Side-chain swaps in a nanobody designed against a stress-response A/B barrel protein

The starting design is a nanobody (VHH) modelled across two loops of a stress-response A/B barrel domain-containing protein from Ilumatobacter. All structures and binding effects here come from computation, not experiment.

Target: MFRHVVMFKWNDDVDQAHIDEFSETLTAVAASVPEVGDFRHGPDLQISDGNYDYVIVGEYASVDDYAVYRDHPDHKALIEKYLAGSISARAAVQYDAG

Starting nanobody: EVQLVESGGGLVQAGGFLRLSCELRGSTYRPRVMAWFRQAPGKEREFVAGMAYITIYAEFVKGRFTISRDNAKSTVYLQMSSLKPEDTAIYFCARGRGLLSIDSVEGQDYWGRGTQVTVSS

This is the structural model for those sequences.
Amino acid sequence: MFRHVVMFKWNDDVDQAHIDEFSETLTAVAASVPEVGDFRHGPDLQISDGNYDYVIVGEYASVDDYAVYRDHPDHKALIEKYLAGSISARAAVQYDAG
Amino acid sequence: EVQLVESGGGLVQAGGFLRLSCELRGSTYRPRVMAWFRQAPGKEREFVAGMAYITIYAEFVKGRFTISRDNAKSTVYLQMSSLKPEDTAIYFCARGRGLLSIDSVEGQDYWGRGTQVTVSS
Repeated sequence: MFRHVVMFKWNDDVDQAHIDEFSETLTAVAASVPEVGDFRHGPDLQISDGNYDYVIVGEYASVDDYAVYRDHPDHKALIEKYLAGSISARAAVQYDAG
Repeated sequence: EVQLVESGGGLVQAGGFLRLSCELRGSTYRPRVMAWFRQAPGKEREFVAGMAYITIYAEFVKGRFTISRDNAKSTVYLQMSSLKPEDTAIYFCARGRGLLSIDSVEGQDYWGRGTQVTVSS
């Protein structure tokens, strides 16, 4: 089981409509790609100071399945439309979840 | 630059109602940790109510005040009812860093200039 965790901070000019559209589109894209397993994402609840703003947690049977999603045209389009130029920080971890 | 602009203060008789408004200006608004504090003459600024993914109220205003927001207007409200002379203070809107620090003055990154509420007996 390959797991990809990514989180980011939005730029100050990003409004809630942008975040909502991103979230809805991300859900649809992930559901449309058979190589994607469990896939969860959402905004930070702002409980603790200093958190990132948004998290995505994807599971894949293999690194190859992750690569299919990563390179999928709909995923690339999503990134270009909603994230390119709209985030100020990004962090990611990819690990073997067993 | 982020600006918080309070309005809706004024003079009201005991038992009366007021609705305070706090408009976020100077940047694109999205839901943030927001709070109301107040400061009576000779006293320190104290927490009144806050809004994160849940709402939090100071014990002394529980049941009388309601915090709410309208994201389309980039505005947070404090609906005050059953007002008492002890509620007389300058009320400040603030944007905080998180829920766990919502009730501390040090937990807020931005402050409005305040709006005066005066409750006559």

Numbering is sequential along each chain, not by an antibody scheme. CDR1 lies along the target's acidic N11–D15 loop and reaches helical Q16, with binder R30 forming a salt bridge to target D53. CDR3 follows the target's L45–D49 loop, joined by Y53 of CDR2 and V33 of CDR1. Each step alters the parent, the best nanobody so far.

Step 1. V33->A shortens a CDR1 residue that packs against target Q46. Predicted binding is greatly weakened, and the parent stays. The variant has no reliable placement on the target. Valine's branched side chain probably fills space beside Q46, or supports the nanobody's loops, in a way a lone methyl cannot.

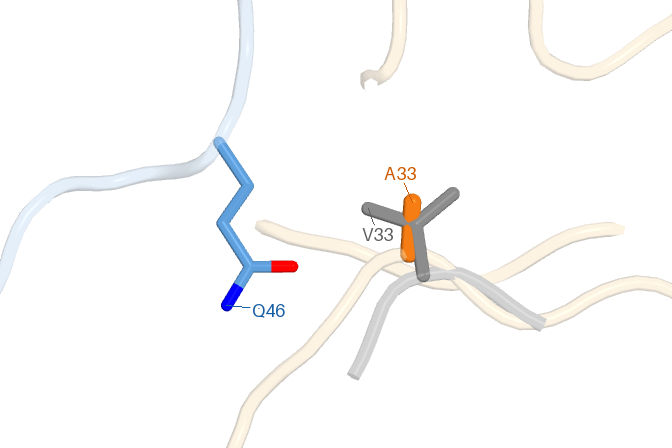
V33->A beside target Q46, with the old side chain gray, the new one orange and target residues blue. Here and below, any dashes link polar atoms that lie close in one sampled model; the text goes by what most predictions agree on, which may be fewer bonds.

Step 2. I56->V changes a CDR2 residue with no steady target contact, and G98->A a CDR3 residue that grazes target Q46, I47 and D49. The computed call is a gain, and both swaps are carried forward. V56 stays off the interface, while A98 packs against target S48 and D49. The added methyl may fill a gap and stiffen the loop, although neither swap is tested alone.

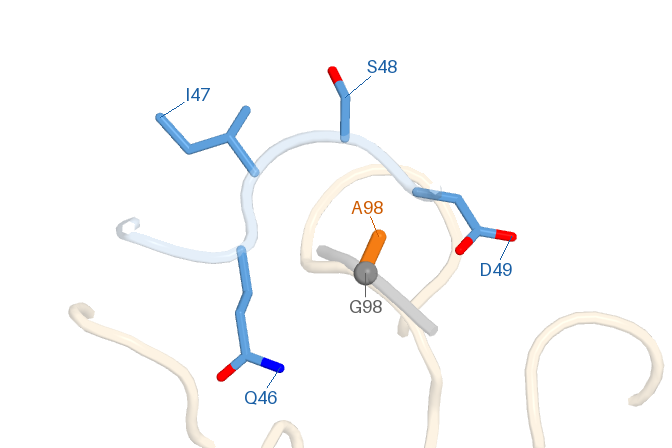
G98->A with target Q46, I47, S48 and D49.

Step 3. Y29->K replaces a CDR1 residue that only brushes target D15 and Q16. Predicted affinity is higher than the parent's, and the swap is kept. The K29 backbone hydrogen-bonds to that of target Q16. A positive charge plausibly suits the neighboring acidic loop, though no salt bridge appears.

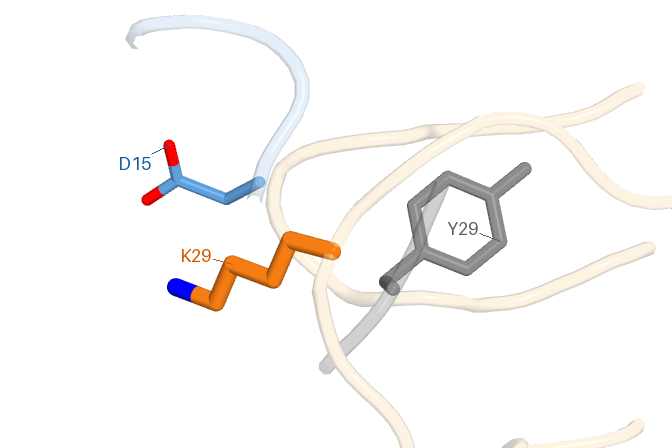
Y29->K near target D15.

Step 4. T28->I is paired with I54->L. In CDR1, T28 hydrogen-bonds to the backbone of target D12 and packs on D13, V14 and D15; I54 of CDR2 has no steady contact. This sequence is predicted to bind about as tightly as the parent, which is retained. L54 stays clear, and I28 packs only on target D12. Binder K29 moves its backbone bond from target Q16 to D12 and packs on D13 and D15, while binder P31 leaves Q16. These gains and losses may cancel.

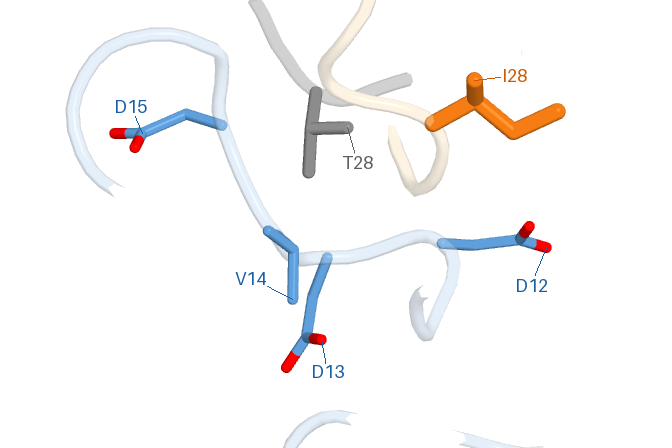
T28->I with target D12, D13, V14 and D15.

Step 5. K29->Y restores tyrosine where the backbone bonds to target Q16, and Y53->R replaces a ring packed on target L45 and I47. Modelled binding is much weakened, and both are dropped. The new residues keep those contacts, and target D12 even gains a hydrogen bond from binder S27 and a salt bridge from binder R32. The contacts therefore do not explain the loss. Undoing step 3 presumably contributes, and arginine may suit the hydrophobic patch poorly.

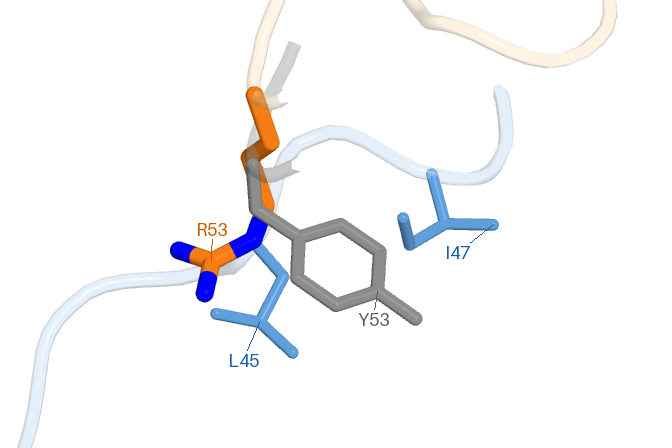
Y53->R against target L45 and I47.

Step 6. A98->G removes the methyl resting on target S48 and D49. L100->I alters a CDR3 residue that packs on target I47 and bonds to its backbone. The computed call is a large loss, so the parent stands. No dependable binding geometry emerges. Glycine's flexibility, or isoleucine's branching next to the main chain, could disturb the backbone pairing.

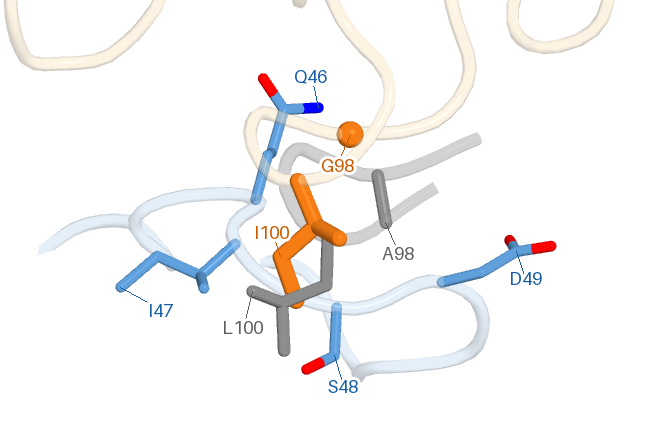
A98->G and L100->I along target Q46, I47, S48 and D49.

Step 7. T28->E and R30->V change CDR1, where T28 bonds to the backbone of target D12 and R30 to that of target N11 and V14. Predicted affinity is far lower, and neither is kept. The nanobody shifts: E28 merely skims target D13, D15 and Q16, V30 has no steady contact, and binder K29 and P31 lose Q16. Adding negative charge and removing positive charge beside an acidic loop is probably costly, as is losing the hydrogen bonds.

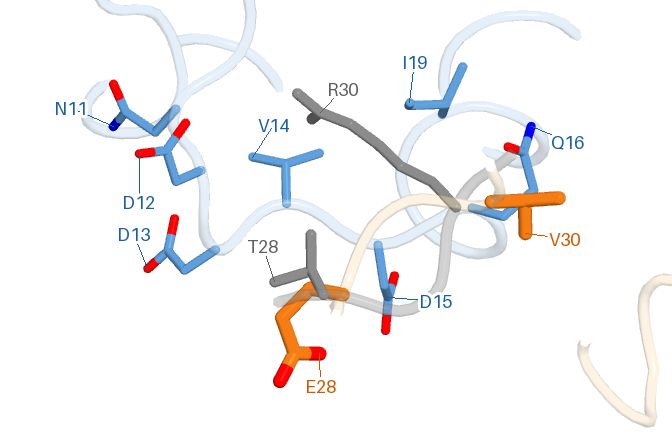
T28->E and R30->V beside target N11–Q16 and I19.

Step 8. R97->S replaces the CDR3 arginine that forms a salt bridge with target D49. L99->F replaces a leucine that packs on target I47 and pairs, backbone to backbone, with Q46 and I47. The variant is expected to bind far more loosely and is set aside. Its placement is uncertain. Serine cannot supply the charge pair, and the ring may fit poorly, but their effects cannot be separated.

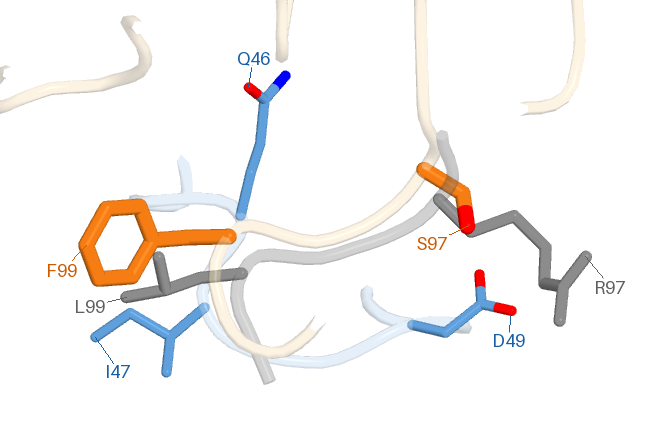
R97->S and L99->F near target Q46, I47 and D49.

Step 9. V33->T changes the valine on target Q46, and L99->I the leucine on target I47. Predicted binding is sharply weakened, leaving the parent in place. I99 keeps the backbone bonds and packs on both residues, but T33 hardly reaches Q46. Binder T28 loses target D13, and binder K29 and P31 lose target Q16. Together with step 1, this suggests a need for nonpolar bulk at position 33, though I99 may share the cost.

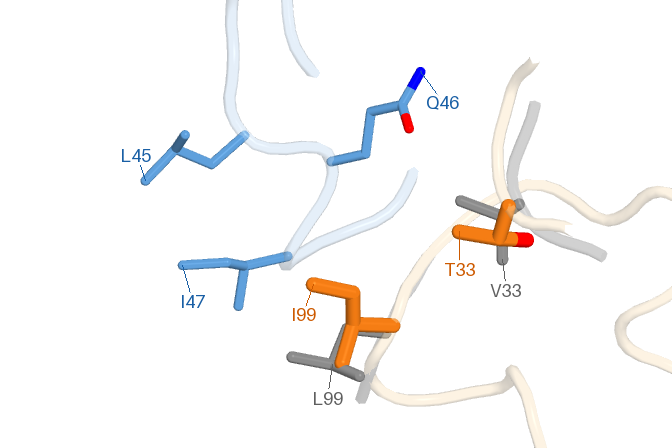
V33->T and L99->I with target L45, Q46 and I47.

Step 10. T28->I again replaces the threonine bonded to target D12, now with P31->L, which removes a CDR1 proline packed on target Q16. The computed call is a gain, and both swaps enter the parent. As in step 4, I28 packs on target D12, and binder K29 trades its Q16 bond for one to D12 while packing on D13 and D15. L31 has no steady contact. Removing proline may let CDR1 settle more comfortably, but P31->L is never tested alone.

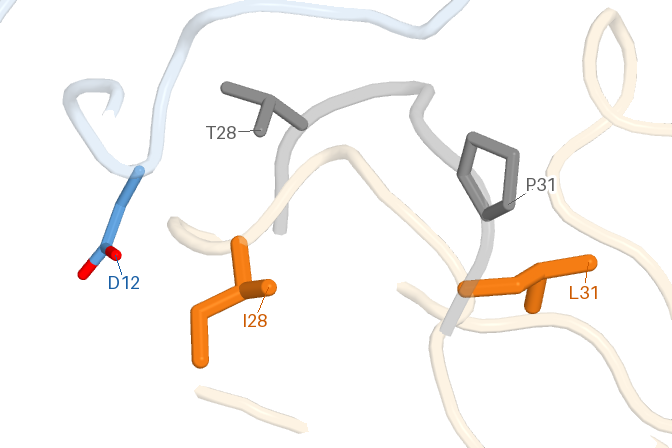
T28->I beside target D12, with the old binder laid onto the new pose.

Step 11. L99->D changes the leucine that packs on target I47 and bonds to the Q46 and I47 backbone. Predicted affinity is far lower, and the swap is discarded. No well-defined complex results. A carboxylate is probably ill suited to lying against hydrophobic I47 and near the target's acidic D49.

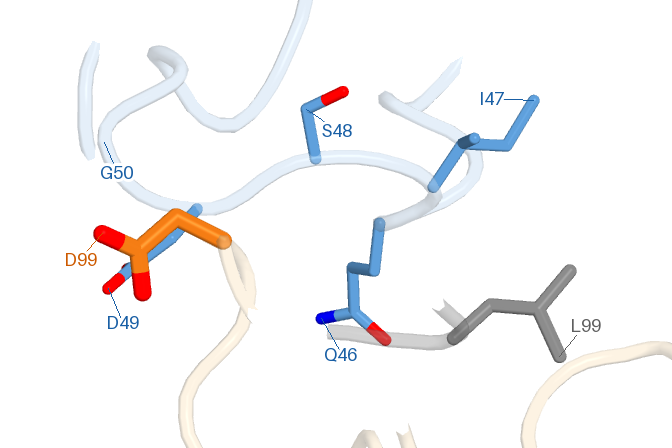
L99->D laid onto the parent's pose, with target Q46–G50.

Step 12. R30->I replaces the arginine bonded to the backbone of target N11 and V14, and R32->L a CDR1 arginine packed on target Q46. This sequence is predicted to bind much more loosely, so the parent holds. L32 still meets Q46, and I30 packs on target V14, D15 and I19 without the hydrogen bonds. Packing apparently cannot make up for those bonds and the lost positive charges.

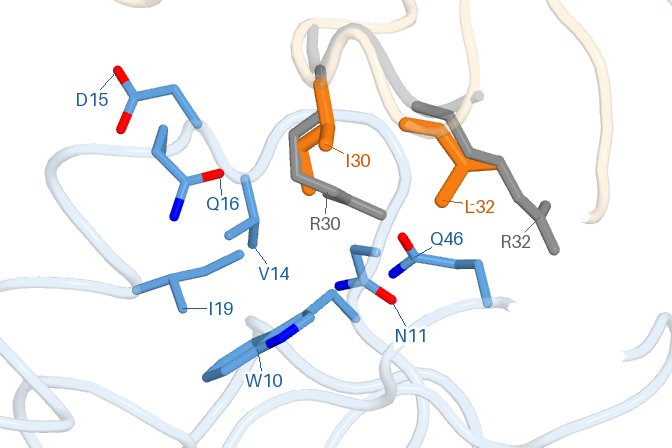
R30->I and R32->L with target W10, N11, V14–Q16, I19 and Q46.

Step 13. Y53->V shrinks the residue covering target L45 and I47, while L99->I reshapes the leucine on I47. Modelled binding is weakened, and neither swap is kept. I99 preserves the backbone bonds and packs on target Q46 and I47, but V53 reaches only L45. Valine may be too short to span the patch, although its effect is not isolated.

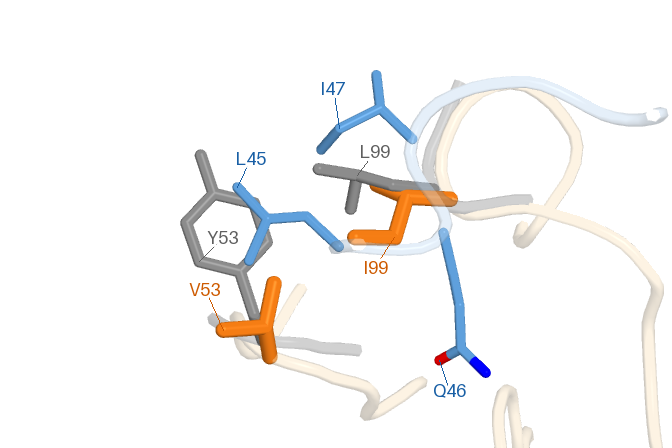
Y53->V and L99->I against target L45, Q46 and I47.

Step 14. Y53->H changes the ring on target L45 and I47, and L99->P the residue paired with the Q46 and I47 backbone. The computed call is a large loss, and the parent remains. The variant cannot be placed with confidence. Proline lacks an amide hydrogen and likely disrupts the pairing, while histidine offers less hydrophobic surface than tyrosine.

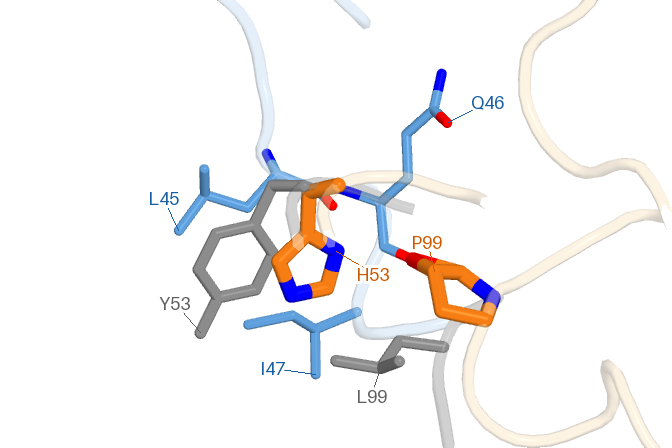
Y53->H and L99->P with target L45, Q46 and I47.

Step 15. R32->W and L99->W put large rings at positions packed on target Q46 and I47, respectively. Predicted affinity is lower, and both are dropped. The packing and the backbone bonds at position 99 persist, so the contacts give no clear reason. Crowding or the lost charge may matter.

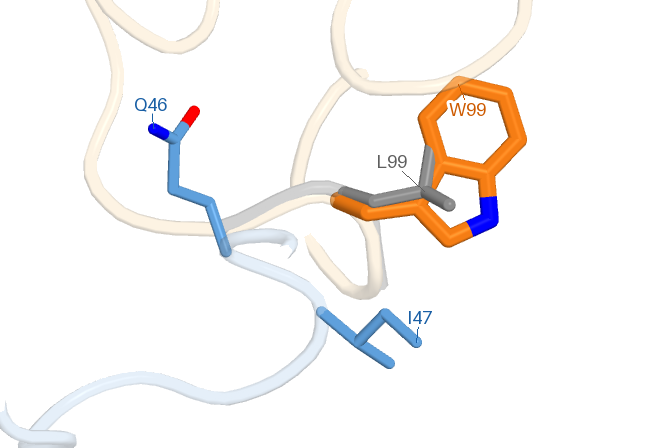
L99->W beside target Q46 and I47.

Step 16. R30->M replaces the arginine bonded to target N11 and V14, and L99->D the leucine on target I47. The variant is expected to bind far more loosely and is not adopted. It finds no reliable placement. L99->D does this alone in step 11, so little can be inferred about methionine.

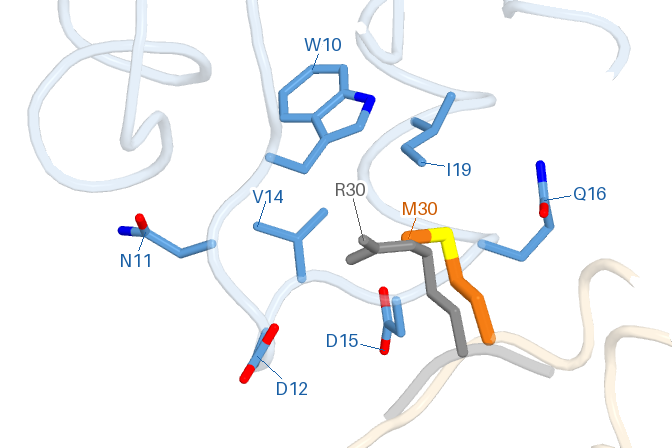
R30->M near target W10–D12, V14–Q16 and I19.

The best design overall comes from step 10 and is predicted to bind far better than the start. It carries T28->I, Y29->K, P31->L, I56->V and G98->A, and its confidently modelled interface also places framework N71 against target Q16.

Final nanobody: EVQLVESGGGLVQAGGFLRLSCELRGSIKRLRVMAWFRQAPGKEREFVAGMAYITVYAEFVKGRFTISRDNAKSTVYLQMSSLKPEDTAIYFCARGRALLSIDSVEGQDYWGRGTQVTVSS

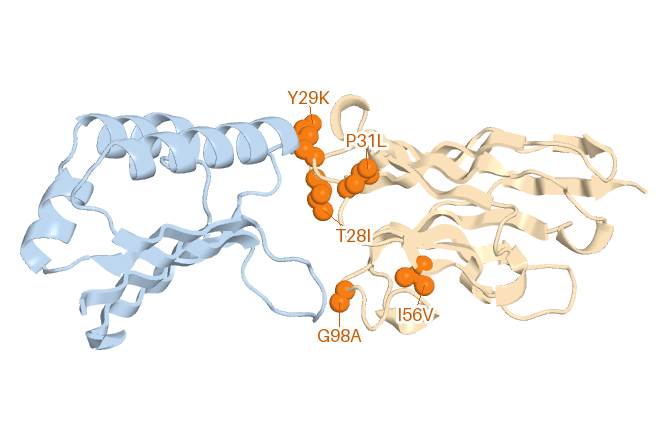
The final complex, with the target pale blue, the binder pale orange and side chains that differ from the start as orange spheres.

Along the target's acidic N11–D15 loop, the predictions favor a positively charged CDR1: lysine at binder position 29, and arginine at 30 to hydrogen-bond with the target backbone. I28 and L31 are favored as a pair. Along the target's L45–D49 loop, they favor binder V33 on Q46, Y53 across L45 and I47, and L99 and L100 packing on I47 with their backbone bonds intact. Binder R97 supplies the charge partner for target D49, with a small A98 beside it.

The clearest things to avoid are alanine at binder position 33 and aspartate at 99, each predicted to be very costly alone. Paired swaps argue more tentatively against acid at 28, proline or large rings at 99, and replacing R30, R32, Y53 or R97.